The target is 6-carboxy-5,6,7,8-tetrahydropterin synthase from Gemmatimonadota.

Target sequence: MAVSKEYLSFSAAHFITLAGHQCESLHGHNYRVGVTVAGGVDPECAFVVDFAVLKKILRPYVQAVDHRVILPTENPKLVLREEGDRLVVDYLSKERFVFPRSNCALLPITNTTAEMIAEYLAHRVREDLVKEGLSHLDELEIEIEESAGQSGYYRLRI

Starting nanobody: QVQLQESGGGLVQAGGSLRLSCTASGRTFLIEGMGWFRQAPGKEREFVATVTWFGRRTDYADSVKGRFTISRDNAKNTVYLQMNSLKPEDTAVYYCAASKQAGVKGENWYDYWGQGTQVTVSS

Structure prediction before any mutation:
Amino acid sequence: MAVSKEYLSFSAAHFITLAGHQCESLHGHNYRVGVTVAGGVDPECAFVVDFAVLKKILRPYVQAVDHRVILPTENPKLVLREEGDRLVVDYLSKERFVFPRSNCALLPITNTTAEMIAEYLAHRVREDLVKEGLSHLDELEIEIEESAGQSGYYRLRI
Amino acid sequence: QVQLQESGGGLVQAGGSLRLSCTASGRTFLIEGMGWFRQAPGKEREFVATVTWFGRRTDYADSVKGRFTISRDNAKNTVYLQMNSLKPEDTAVYYCAASKQAGVKGENWYDYWGQGTQVTVSS
């Protein structure tokens, strides 16, 4: 089974909630996003998926979070309150952060861990590969690297 | 470029039901949520309901909770608004809208808008 792999990068701020009453301070990473697709080789083109197609699919998701604060809409300890052009983040019923709306990227995940960001991207990229007519592929893996040696992965069948 | 096409509006008697549909086309990978807003004559446009891209979260305005249900058909890129127990106060132009942000209710978070479909509820 042959493999096509592509990388993009973005910079973003985030925080995660931890066990009990712990919530991180806001901080950021220079993330790398790796996309690996495994499947049969296209007999005319001799590759699994054109790298240009992988970049085209991945780039909008990367751009949507780049230079933003990534916020999890499904976290049970957070309430995201819309106040005009601001987003107020309550942690355990107390105001913790306030951001301009334009600085936010709201993702439908429970925490902004590398693994959960990878899972989100994997589902979106798989849908886009299917829409591109590439539904005969076997597997997709997303890697989210927050720093050297610190990565989250998510793998799924196409 | 995302295009939204509404359908299903019309005239209905109080207590009746209607189902609105909205189909998204174009670069739909930009969308994290889809929803419905409505505007009655002389009033500001107001939030009605929203659903996230994968359909795992829905939110409703208090005025429609228990009567309206929003849902998605991922295969058709379509969102539906089932409106039951309709009241004359529900009379409005209903707009489909899509956002790049998940779980938002304020109209200023919504990047793409349909042209609207009229719903008229007679007493």

All structures and binding effects below come from computer prediction, not from bench measurements.

The first mutant is Gln101→Gly in the nanobody's CDR3, and predicted affinity falls sharply. Gln101 hydrogen-bonds to the backbone of target Cys104 and Leu106 and rests against Leu106. With glycine, no reliable binding pose emerges, plausibly because the side chain that grips this strand is gone. The starting design remains the template, meaning the best design so far, on which each new mutant is built.

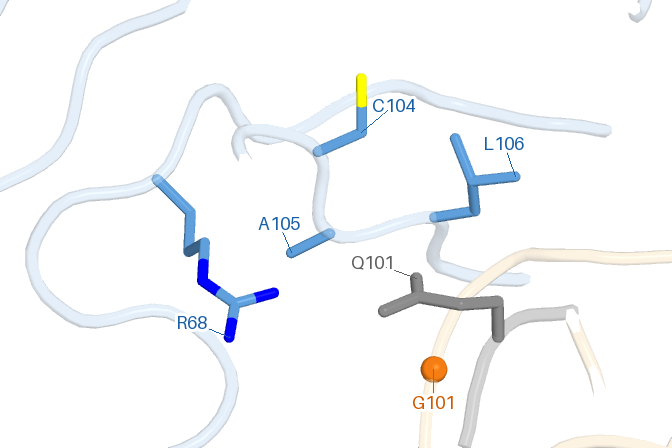
Gln101→Gly overlaid on the template pose near target Cys104 and Leu106, with the old side chain gray, the new one orange and target residues blue. Here and below, any dashes link polar atoms that lie close in one sampled model; the discussion ignores those that don't recur across predictions.

Gly103→Gln/Trp109→Arg is predicted to be severely damaging. Gly103 only grazes target Glu82, whereas Trp109 hydrogen-bonds to it and lies against target Leu87 and Arg101. The mutant cannot be placed with confidence. Trading a broad ring for a positive charge beside Arg101 is the likelier culprit, although the changes were not tested separately.

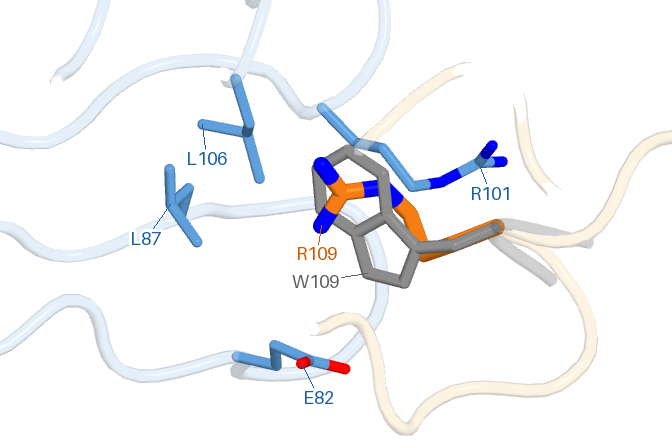
Trp109→Arg overlaid on the template pose among target Glu82, Leu87 and Arg101.

With Gln101→Trp/Asn108→Asp, the modelled interaction gets much weaker, and the pose becomes uncertain. Tryptophan probably cannot reproduce glutamine's hydrogen bonds to the target strand. Asn108 bonds to target Arg101 through its backbone, which aspartate could in principle do too, so suspicion falls mainly on losing Gln101.

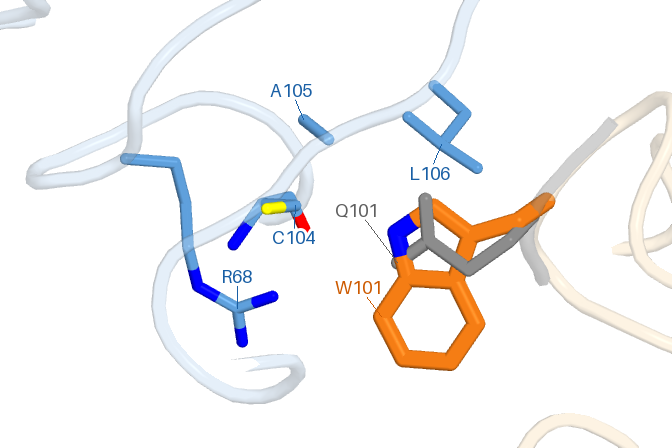
Gln101→Trp overlaid on the template pose beside target Cys104, Ala105 and Leu106.

Glu32→Trp/Val104→Lys makes predicted affinity fall steeply. Glu32, in CDR1, hydrogen-bonds to target Tyr120 and forms a salt bridge with target Arg124, while Val104 hardly reaches the target. No dependable complex emerges. Tryptophan may be too bulky for this polar spot, but the lysine could also contribute.

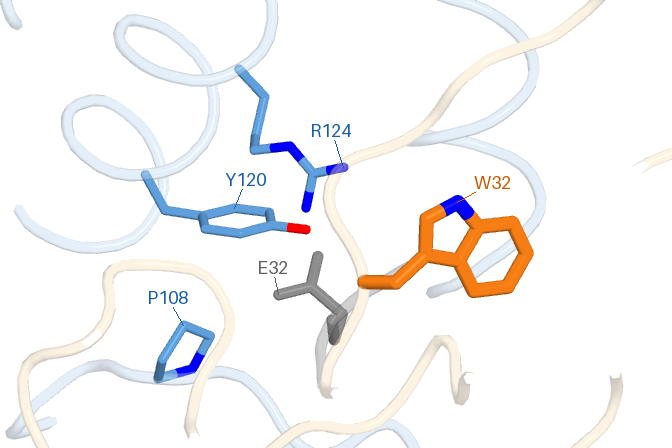
Glu32→Trp overlaid on the template pose near target Pro108, Tyr120 and Arg124.

With Phe29→Thr/Glu32→Asn, the modelled interaction gets much stronger, and this becomes the template. Phe29 lay against target Pro60 and Tyr61; threonine instead hydrogen-bonds to target Tyr61 and Asp128 and touches Glu127. Asn32 gives up the salt bridge but keeps the bond to target Tyr120 and adds contact with target Pro108. Binder Leu30 also settles against Tyr61. A smaller residue at 29 may let CDR1 seat better, though neither change can take sole credit.

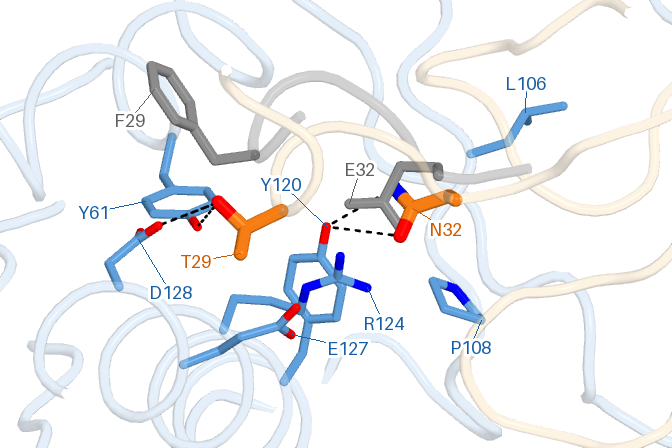
Phe29→Thr/Glu32→Asn with target Tyr61, Pro108, Tyr120, Arg124 and Asp128.

Trp53→Gln, in CDR2, is predicted to be tolerated, with no real gain, so the template stays. Ring packing against target Arg124 gives way to a hydrogen bond with the same residue, and binder Thr28 and Phe54 lose some contact. A large ring apparently is not essential here.

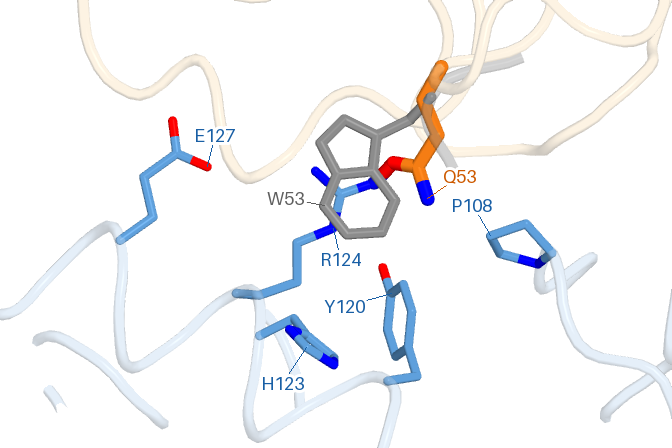
Trp53→Gln beside target His123, Arg124 and Glu127.

Lys100→Trp leaves predicted affinity about level and is not kept. The lysine only brushes target Leu106, whereas tryptophan reaches a hydrophobic patch of target Ala64, Val65, Ala105 and Leu107. The contacts do not explain why this extra packing brings no benefit.

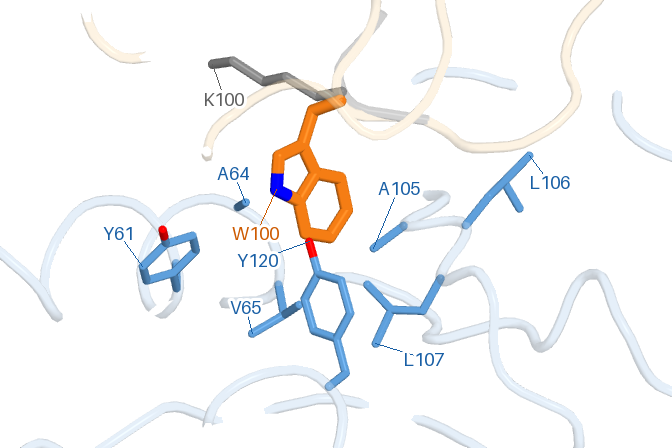
Lys100→Trp with target Ala64, Val65, Ala105 and Leu107.

For Thr29→Tyr/Asn32→Lys, predicted affinity falls a long way, with no trustworthy pose to inspect. The mutant replaces the side chains that hydrogen-bond to target Tyr61, Asp128 and Tyr120. Renewed bulk at 29 and a positive charge near target Arg124 are both plausible causes.

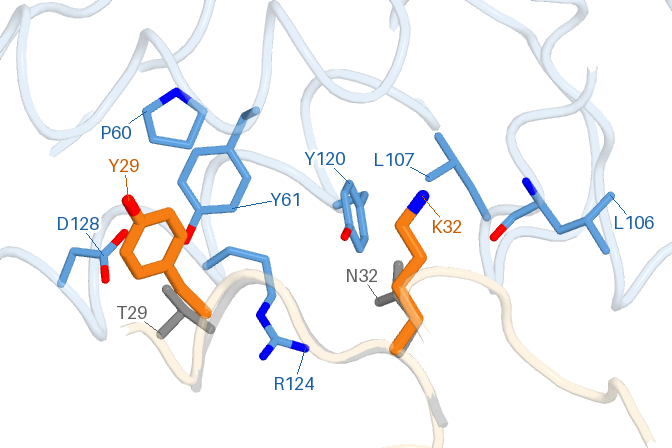
Thr29→Tyr/Asn32→Lys overlaid on the template pose near target Tyr61, Tyr120 and Arg124.

Arg57→Glu/Gly106→Ser leaves the modelled interaction essentially unchanged. Position 57 loses its bond to the backbone of target Thr73 and swaps a salt bridge with target Glu74 for a like-charge pairing. However, binder Arg56 takes over that salt bridge and Ser106 adds a hydrogen bond to target Glu82, which may compensate. Binder Thr29 also loses its side-chain hydrogen bonds, hinting that they are dispensable. Neither change is carried forward.

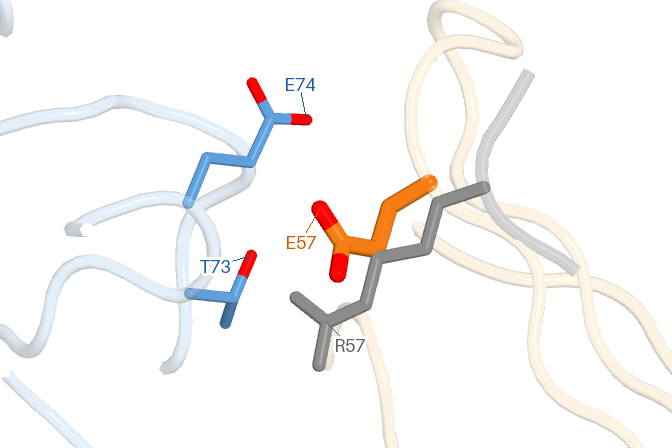
Arg57→Glu next to target Thr73 and Glu74.

Thr29→Tyr/Asn108→Leu is predicted to be damaging. Tyr29 lies against target Pro60 and Tyr61, as phenylalanine did, and gives up threonine's hydrogen bonds, while binder Leu30 loses its contact with Tyr61. Leu108 retains the backbone bond to target Arg101 and adds contact with target Gly84 and Asp85. This suggests, without isolating it, that a ring at 29 displaces the neighbouring loop residues.

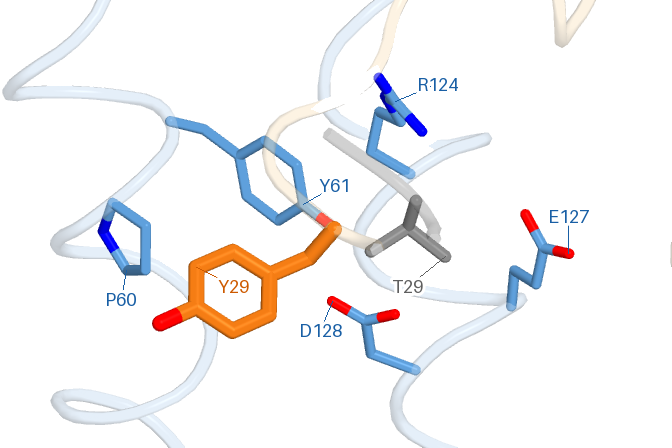
Thr29→Tyr with target Pro60, Tyr61 and Asp128.

Ala102→Ile/Asn108→Gln makes the modelled interaction far weaker, and no convincing pose is found. Ala102 pairs backbone to backbone with target Leu106 while touching target Thr73 and Pro108. A branched side chain may not fit so close to the strand, although the change at 108, beside target Arg101, could share the blame.

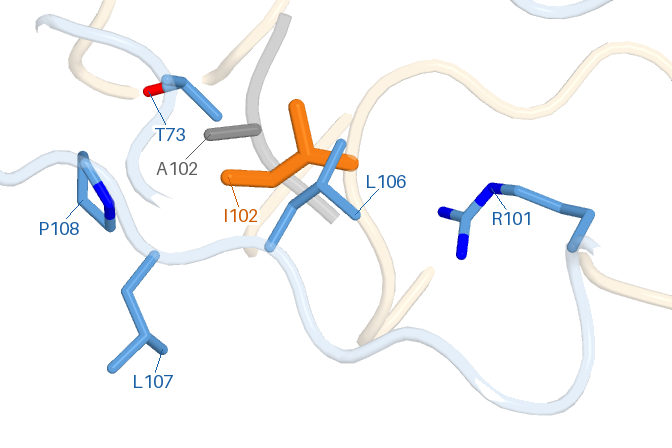
Ala102→Ile near target Thr73, Leu106 and Pro108.

With Leu30→Pro, predicted affinity rises, giving a new template. Leucine touched target Pro60 and Tyr61, while proline sits against Tyr61 and Ala64. Binder Thr29 trades hydrogen bonds to target Tyr61 and Arg124 for packing against Tyr61, and binder Trp53 gains a bond to target Glu127. Proline may stiffen CDR1 in a shape that suits this helix, outweighing the lost bonds.

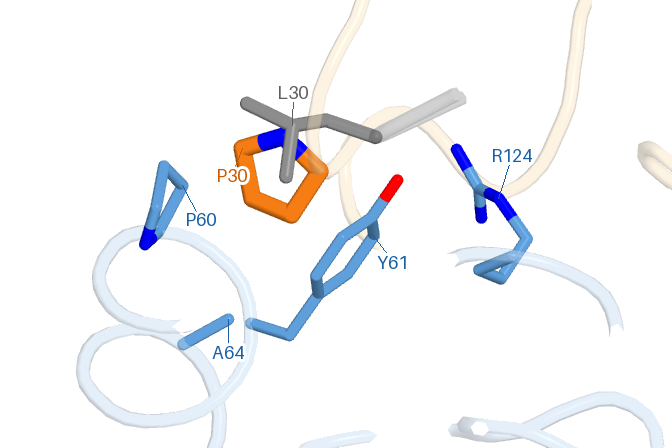
Leu30→Pro with target Pro60, Tyr61 and Ala64.

Phe54→Leu/Lys105→Gly is predicted to be very damaging, leaving the binding mode unresolved. Phe54 spans target Pro108, Tyr120, His123 and Arg124, a surface leucine would probably cover less well. Lys105 bonds to target Glu82 through its backbone, and glycine might loosen that part of CDR3. Either loss could be responsible.

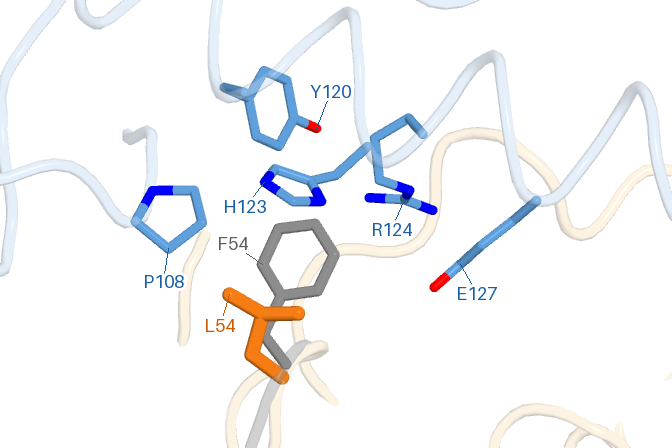
Phe54→Leu among target Pro108, Tyr120, His123 and Arg124.

After Asn32→Ile/Ala102→Tyr, predicted affinity falls heavily, and the nanobody has no well-defined placement. Isoleucine cannot make asparagine's side-chain hydrogen bonds to target Tyr120 and Arg124. Tyrosine also puts a large ring where alanine fits against target Leu107 and Pro108, so both changes may hurt.

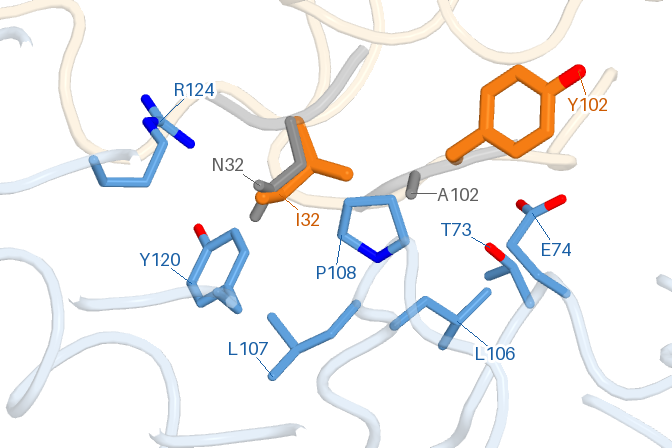
Asn32→Ile/Ala102→Tyr overlaid on the template pose near target Leu107, Pro108, Tyr120 and Arg124.

Asn32→Glu/Trp53→Tyr makes the modelled interaction stronger, and both changes are kept. Glu32 preserves the contacts with target Pro108 and Tyr120 and restores the salt bridge to target Arg124. Tyr53 still rests on Arg124, and lies against target Glu127 where tryptophan hydrogen-bonded to it. Charge pairing is a reasonable but unisolated explanation. Glutamate's return also suggests that the earlier large gain owed more to Phe29→Thr than to Glu32→Asn.

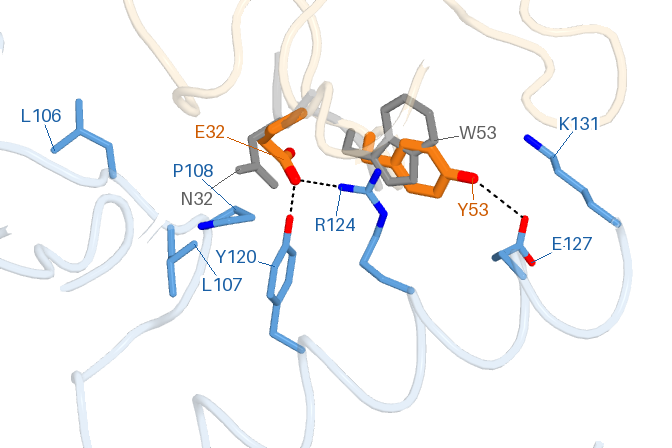
Asn32→Glu/Trp53→Tyr with target Pro108, Tyr120, Arg124 and Glu127.

That mutant is the best design overall. It differs from the start by Phe29→Thr/Leu30→Pro/Trp53→Tyr, and its predicted affinity is far higher.

Final sequence: QVQLQESGGGLVQAGGSLRLSCTASGRTTPIEGMGWFRQAPGKEREFVATVTYFGRRTDYADSVKGRFTISRDNAKNTVYLQMNSLKPEDTAVYYCAASKQAGVKGENWYDYWGQGTQVTVSS

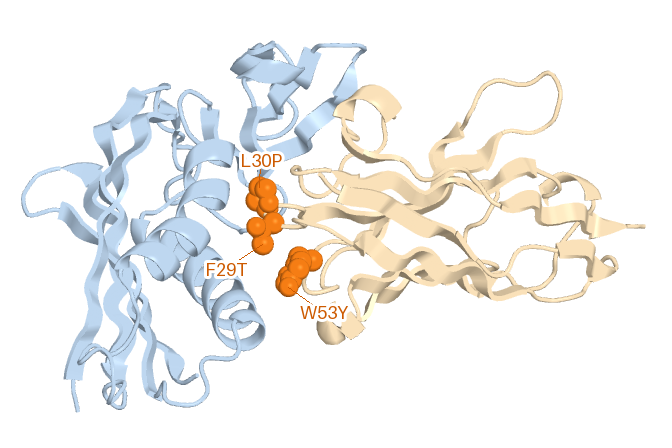
The final complex, with the target pale blue, the nanobody pale orange and side chains that differ from the start as orange spheres.

The predictions favor a binder whose CDR3 holds the target's Cys104 to Leu106 strand, with glutamine at 101 for hydrogen bonding and a small alanine at 102. Binder Trp109 covers target Glu82, Leu87 and Arg101, while the nearby loop backbone bonds to Glu82. Against the target helix bearing Tyr120 and Arg124, they favor glutamate or asparagine at binder position 32 and probably an aromatic ring at 54. Near target Tyr61, they favor compact residues, threonine at 29 and proline at 30. Binder positions 53, 57 and 100 appear more forgiving.

They disfavor replacing Gln101, rings at 29, bulk at 102, hydrophobic or positive side chains at 32, and arginine at 109, though all but the first rest on paired changes. Added contact alone does not reliably raise predicted affinity, and how well the loops seat seems to matter more.